The target is AF_1993, an uncharacterized protein from Archaeoglobus fulgidus. Its binding site combines an exposed strand edge with neighbouring loops and a short, tyrosine-rich helix.

Target sequence: NYYYEANYDKELVAYDEGVFNDRVHFTSELLGPGTYRIIAGGTGIVEDIEIIDRSGNVVAKHEDTTNLLYGSSNSFVVRVNYAPPNPGEEYEATIEIYRYVEK

The starting design is a 93-residue minibinder: SKVRITIKIEADSPEEAKKLLEEILKFALELARKLGITVRYRIKFEDGTIEIEIFVEAEDPEVAREFAKKIEQLAREIADQMGVKVEITIEVE

Backbone model:
Amino acid sequence: NYYYEANYDKELVAYDEGVFNDRVHFTSELLGPGTYRIIAGGTGIVEDIEIIDRSGNVVAKHEDTTNLLYGSSNSFVVRVNYAPPNPGEEYEATIEIYRYVEK
Amino acid sequence: SKVRITIKIEADSPEEAKKLLEEILKFALELARKLGITVRYRIKFEDGTIEIEIFVEAEDPEVAREFAKKIEQLAREIADQMGVKVEITIEVE
Repeated sequence: NYYYEANYDKELVAYDEGVFNDRVHFTSELLGPGTYRIIAGGTGIVEDIEIIDRSGNVVAKHEDTTNLLYGSSNSFVVRVNYAPPNPGEEYEATIEIYRYVEK
Repeated sequence: SKVRITIKIEADSPEEAKKLLEEILKFALELARKLGITVRYRIKFEDGTIEIEIFVEAEDPEVAREFAKKIEQLAREIADQMGVKVEITIEVE
């Protein structure tokens, strides 16, 4: 956590939010190589954070966190899948993606 | 062929943890570039430890295994030089 962040600057590269009542996903633009912090939030359920390569293949699926520190030597897309806490219930979904740069 | 390299770093100092992590990633990225392969990684901070998982996928399984061996050798060498404890696991998926 703060070990890493204390030694690096962060640049916000994606942000979105919305209110929904069904399953939705947020999909990022193609991100270049590097180290990223991906934070999925809101009042709904974050089911997973998927990493998608430039060919469209899902190469990783993270179901164990909503705050992922991840990187790649190649370009990739982030997709976050959300669900309502109860069927049809209105919820807020948020996504923040930061790229780490060395100070 | 897919290989996962897990390196757990027990750091007493933020500077030591950052240095070891940066050296490992720098080497992994350079080696991946030379071999023409993609490397992906996840960094986790646990209480008192830093864990990095490095994922490599190569068409030739021998390339993936040699990549993993070289990362392990480097990580152990630098950790030993710094007096930092590491635990390294290599898994073929």

All structures here are computed, and the effect of each replacement is inferred from those predictions rather than measured. The binder's second strand runs along the target's edge, with Val39, Tyr41 and Ile43 forming backbone hydrogen bonds to target Ser73, Gly71 and Leu69. The binder's first helix meets target Tyr3, Tyr4, Asn7 and Tyr8.

What happens when L25F, in the binder's first helix, is paired with F45I, in its second strand? The predicted effect is strongly negative. Binder Leu25 has no stable target contact, and Phe25 only grazes target Tyr4. Binder Phe45 rests against target Asn1, Tyr4 and Leu69, whereas Ile45 meets Tyr2 instead. Binder Glu22 also loses its hydrogen bond to target Tyr8. The starting sequence remains the working design.

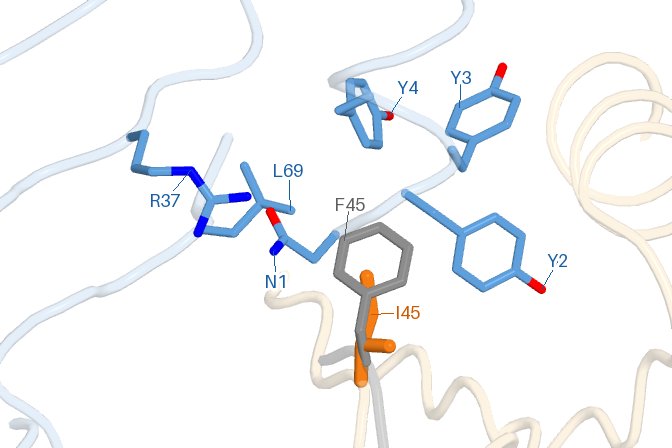
F45I, with the old side chain gray, the new one orange, and target residues including Asn1, Tyr2, Tyr4 and Leu69 blue. Here and below, any dashes link polar atoms that lie close in one sampled model; the text goes by what most predictions agree on, which may be fewer bonds.

What if F45I comes with L29Y, in the first helix? This pair is expected to enhance affinity slightly. Binder Leu29 touches only target Ser73, while Tyr29 also lies against Ser72 and hydrogen-bonds to the target backbone at Gly34 and Ser72, which a leucine side chain cannot do. Binder Ile45 retains target Asn1 and Tyr4 but gives up Leu69. Both replacements enter the working design. Since both trials share F45I, suspicion for the earlier loss falls on L25F, though neither trial tests it alone.

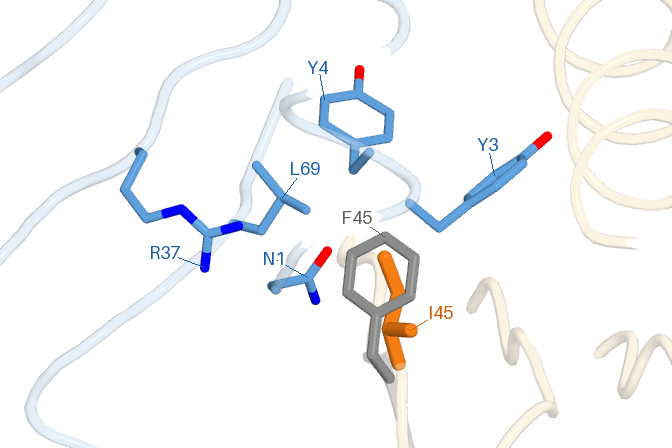
F45I near target Asn1, Tyr3, Tyr4 and Leu69.

How does the design respond to Y29L with F55R, in the third strand? The predicted effect is probably negative. Binder Leu29 gives up the tyrosine's hydrogen bonds, and neither Phe55 nor Arg55 holds a contact with the target. New hydrogen bonds from binder Lys18 and Glu22 to the target helix do not appear to compensate, and neither replacement is kept.

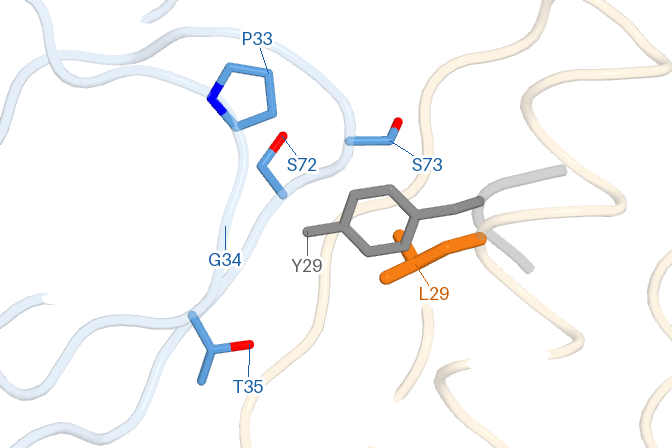
Y29L beside target Gly34, Ser72 and Ser73.

Suppose Y29L is joined by K18L in the first helix and T38I in the second strand? Predicted affinity is about unchanged. Binder Leu18 keeps the lysine's contacts with target Tyr3 and Asn7 and trades Tyr8 for Tyr4. Binder Ile38 still touches target Asn74, without threonine's hydrogen bond, and the bonds from binder Tyr29 go too. A new salt bridge from binder Lys44 to target Asp64 may offset these losses. The working design stands.

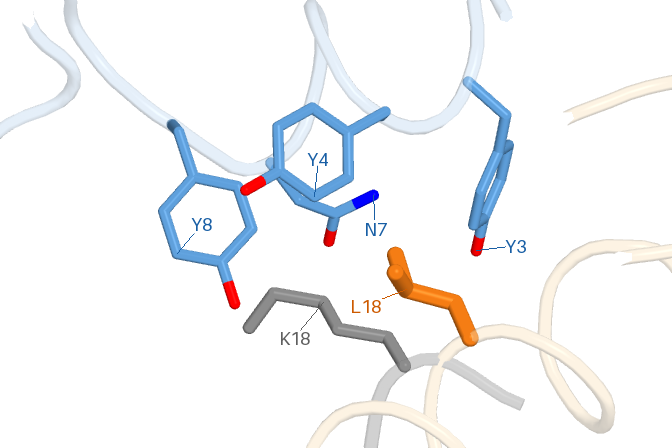
K18L among target Tyr3, Tyr4, Asn7 and Tyr8.

What comes of two first-helix replacements, L21M and Y29L? They are expected to reduce affinity slightly. Binder Met21 touches target Tyr4 just as Leu21 does, so it adds no partner. Meanwhile binder position 29 loses its hydrogen bonds, and binder Glu22 stops leaning on target Tyr8. The pair is set aside.

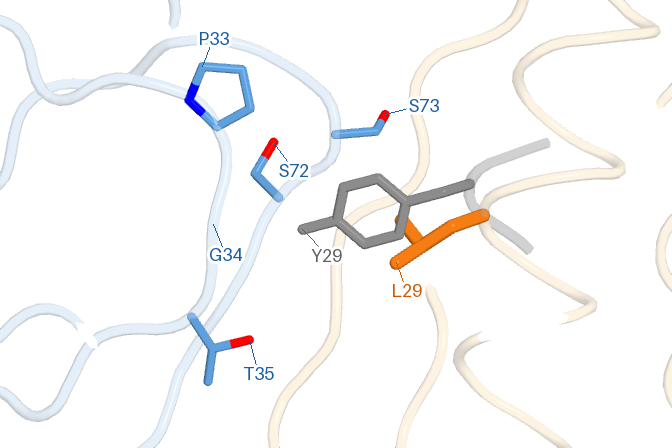
Y29L with target Pro33, Gly34, Thr35, Ser72 and Ser73.

What about Y29L with F55Y? The predicted effect is roughly neutral. Binder Tyr55, like the phenylalanine, has no lasting target partner. Binder Leu29 cannot hydrogen-bond to the backbone of target Gly34, but binder Tyr41 now does. The comparison with F55R hints that position 55 tolerates a ring better than a charge, perhaps for the sake of the binder's own fold. Nothing is carried forward.

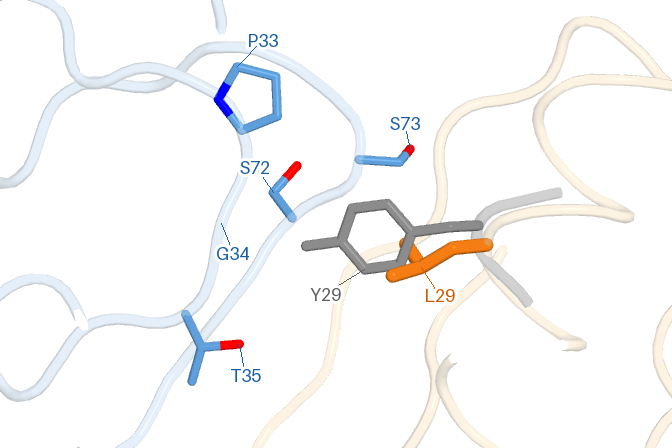
Y29L, shown with target Gly34, Thr35, Ser72 and Ser73.

And Y29L with I54L, in the third strand? Affinity is expected to stay about the same. Binder position 54 makes no persistent target contact as either isomer, and binder Leu29 keeps only target Ser73. The working design retains Ile54 and Tyr29, although this result suggests that the tyrosine's hydrogen bonds contribute little.

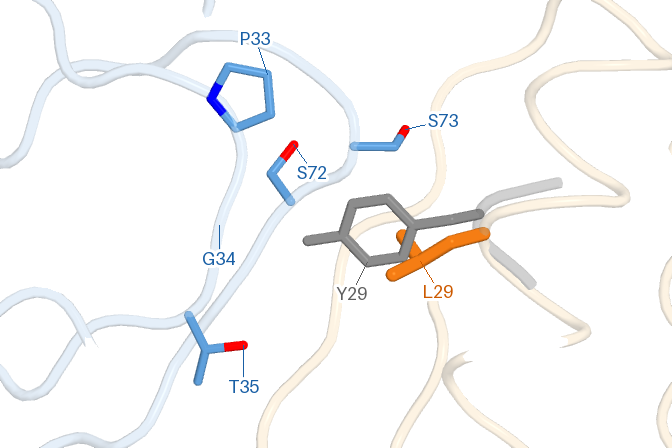
Y29L near target Pro33, Gly34, Ser72 and Ser73.

What follows from K18F in the first helix, V39I in the second strand and I50F in the third? Together they are expected to enhance affinity. Binder Phe18 keeps the lysine's partners, target Tyr3, Asn7 and Tyr8, and adds Tyr4. Binder Phe50 reaches target Tyr3, where Ile50 has no regular contact. Binder Ile39 preserves the backbone pairing with target Ser73, and its backbone gains a hydrogen bond to Ser72. Elsewhere, binder Leu21 slips off target Tyr4, and the bond to target Gly34 passes from binder Tyr29 to Tyr41. Broad aromatic rings plausibly suit this patch of tyrosines, but the trial cannot assign the gain to any one replacement. All three join the working design.

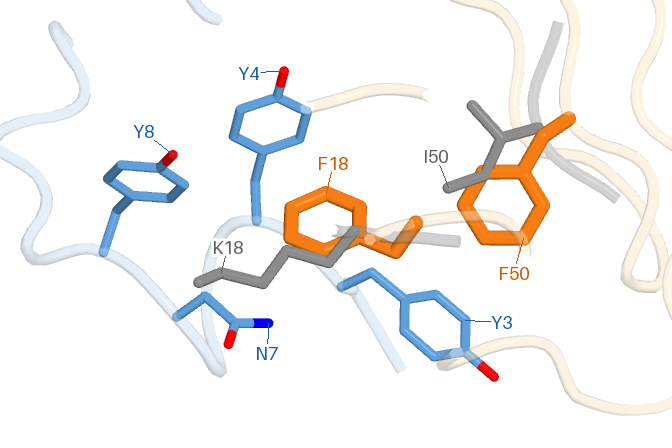
K18F and I50F with target Tyr3, Tyr4, Asn7 and Tyr8.

How do K2R, in the first strand, and T38F fare? They leave predicted affinity about where it is. Binder position 2 has no settled target contact as lysine or arginine. Binder Phe38 lies against target Asn74 as Thr38 does, but has no hydroxyl for the hydrogen bond, so that bond appears dispensable. Neither replacement is adopted.

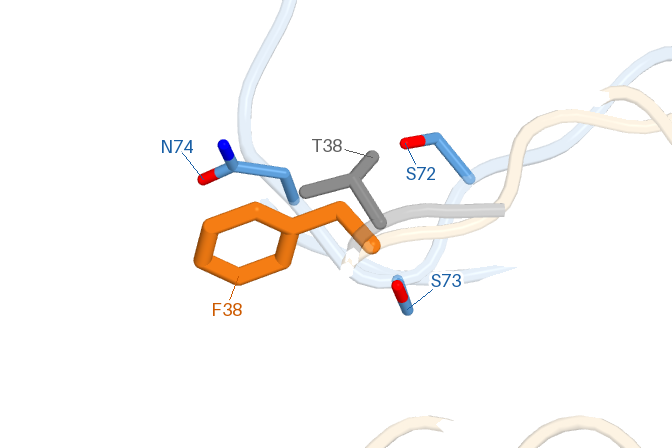
T38F beside target Ser72, Ser73 and Asn74.

What if Y29L and T38F are combined with R65E, in the second helix? The predicted effect is again neutral. Binder Leu29 and Phe38 give up hydrogen bonds to target Ser72 and Asn74 while still touching Ser73 and Asn74, respectively. Binder position 65 engages no target residue with either charge, and binder Arg42 gains a contact with target Tyr70. This loop of the target seems to accept nonpolar neighbours about as readily as polar ones. The working design is unchanged.

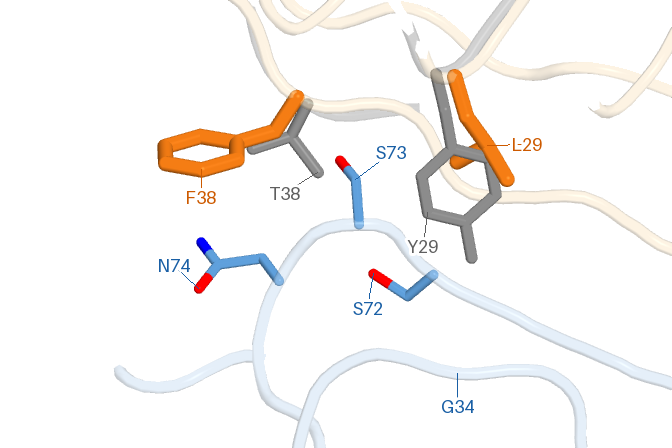
Y29L and T38F near target Gly34, Ser72, Ser73 and Asn74.

Where does Y29L lead alongside T49R, in the third strand? No real change in affinity is expected. Binder Leu29 again lets go of target Ser72, and neither Thr49 nor Arg49 of the binder finds a steady partner. Binder Arg42 picks up a hydrogen bond to target His62, with no evident net benefit. The pair is left out.

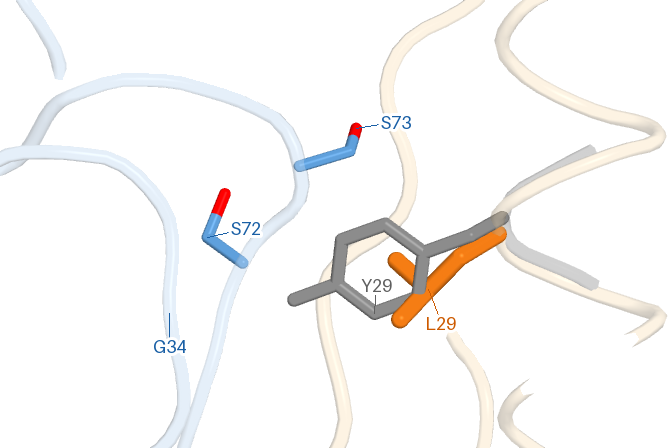
Y29L next to target Gly34, Ser72 and Ser73.

What happens when Y29L, T38F and T49R arrive with T6V in the first strand and I71L in the second helix? The predicted effect is slightly positive. Binder Leu29 and Phe38 rest on target Ser73 and Asn74 without their predecessors' hydrogen bonds, and binder positions 6, 49 and 71 have no stable target contact before or after. The contacts therefore do not explain the gain. T6V and I71L are the new ingredients and might help the binder's own packing, but neither is isolated. All five enter the working design.

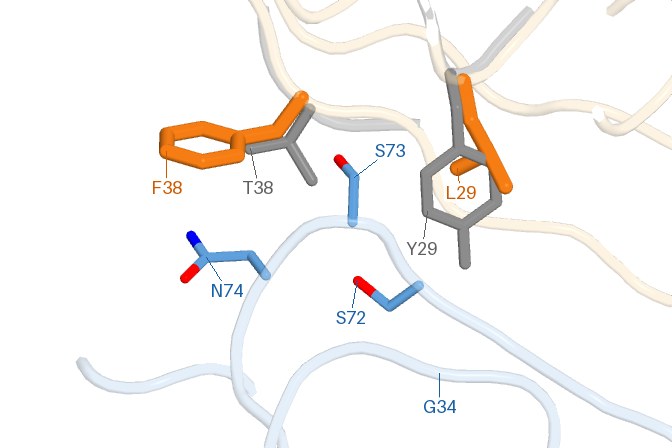
T38F and Y29L with target Gly34, Ser72, Ser73 and Asn74.

What does L21W, in the first helix, do on its own? It is expected to reduce affinity. Binder Leu21 only brushes target Tyr4, whereas Trp21 presses against it and forms a hydrogen bond. Along the strand, however, binder Ile39 loses its bond to target Ser72, and binder Tyr41 loses its bond to the backbone of target Gly34. The bulky ring may shift how the binder sits, gaining a local contact at the expense of others. Leu21 stays.

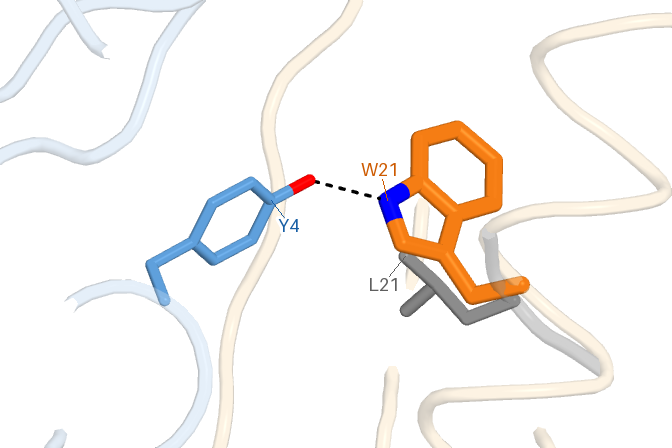
L21W beside target Tyr4.

And what of I45Y, in the second strand? Its predicted effect is negligible. Binder Ile45 touches target Tyr3 and Tyr4, while Tyr45 touches Asn1 and Tyr3, and binder Glu15 also comes to meet target Tyr3. This looks like an even exchange of partners, and the working design keeps Ile45.

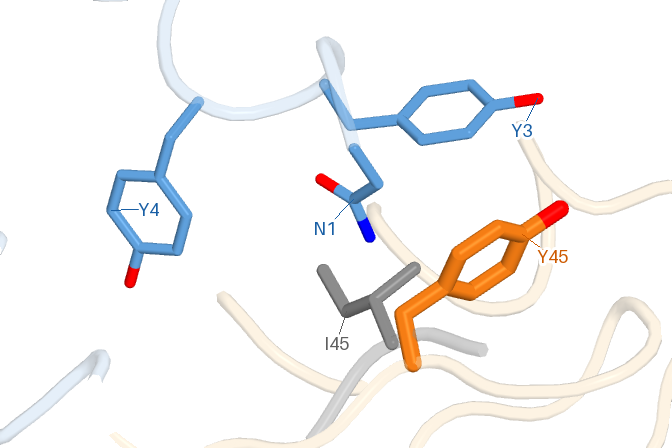
I45Y near target Asn1, Tyr3 and Tyr4.

The best design overall comes from the twelfth trial and is predicted to bind far better than the start. It carries T6V, K18F, T38F, V39I, F45I, T49R, I50F and I71L, with position 29 back at leucine.

Final sequence: SKVRIVIKIEADSPEEAFKLLEEILKFALELARKLGIFIRYRIKIEDGRFEIEIFVEAEDPEVAREFAKKLEQLAREIADQMGVKVEITIEVE

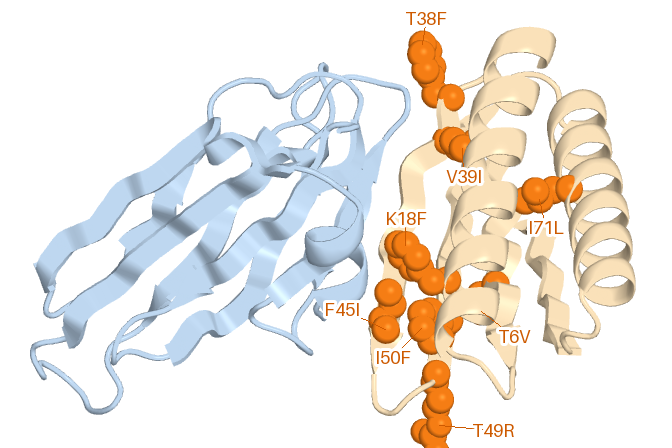
The whole final complex, with the target pale blue, the binder pale orange, and side chains that differ from the start as orange spheres.

So what does this target want from a binder? The predictions favor a strand paired with its exposed edge, with binder Ile39, Tyr41 and Ile43 bonded through the backbone to target Ser73, Gly71 and Leu69. Binder Tyr41 also hydrogen-bonds to target Gly34 and Thr35, binder Arg40 to target Tyr70, and binder Glu22 to target Tyr8, while binder Arg42 forms a salt bridge with target Asp64. Those four side chains are never varied, so their importance is inferred from contacts alone.

Around target Tyr3, Tyr4 and Tyr8, the predictions favor nonpolar cover: phenylalanines at binder positions 18 and 50, introduced together with Ile39, and isoleucine or tyrosine at 45. Binder positions 29 and 38 appear to manage with simple contact and no side-chain hydrogen bonds. The predictions argue against tryptophan at binder position 21 and, less certainly, phenylalanine at 25 and arginine at 55, so a large ring is favored only at particular positions.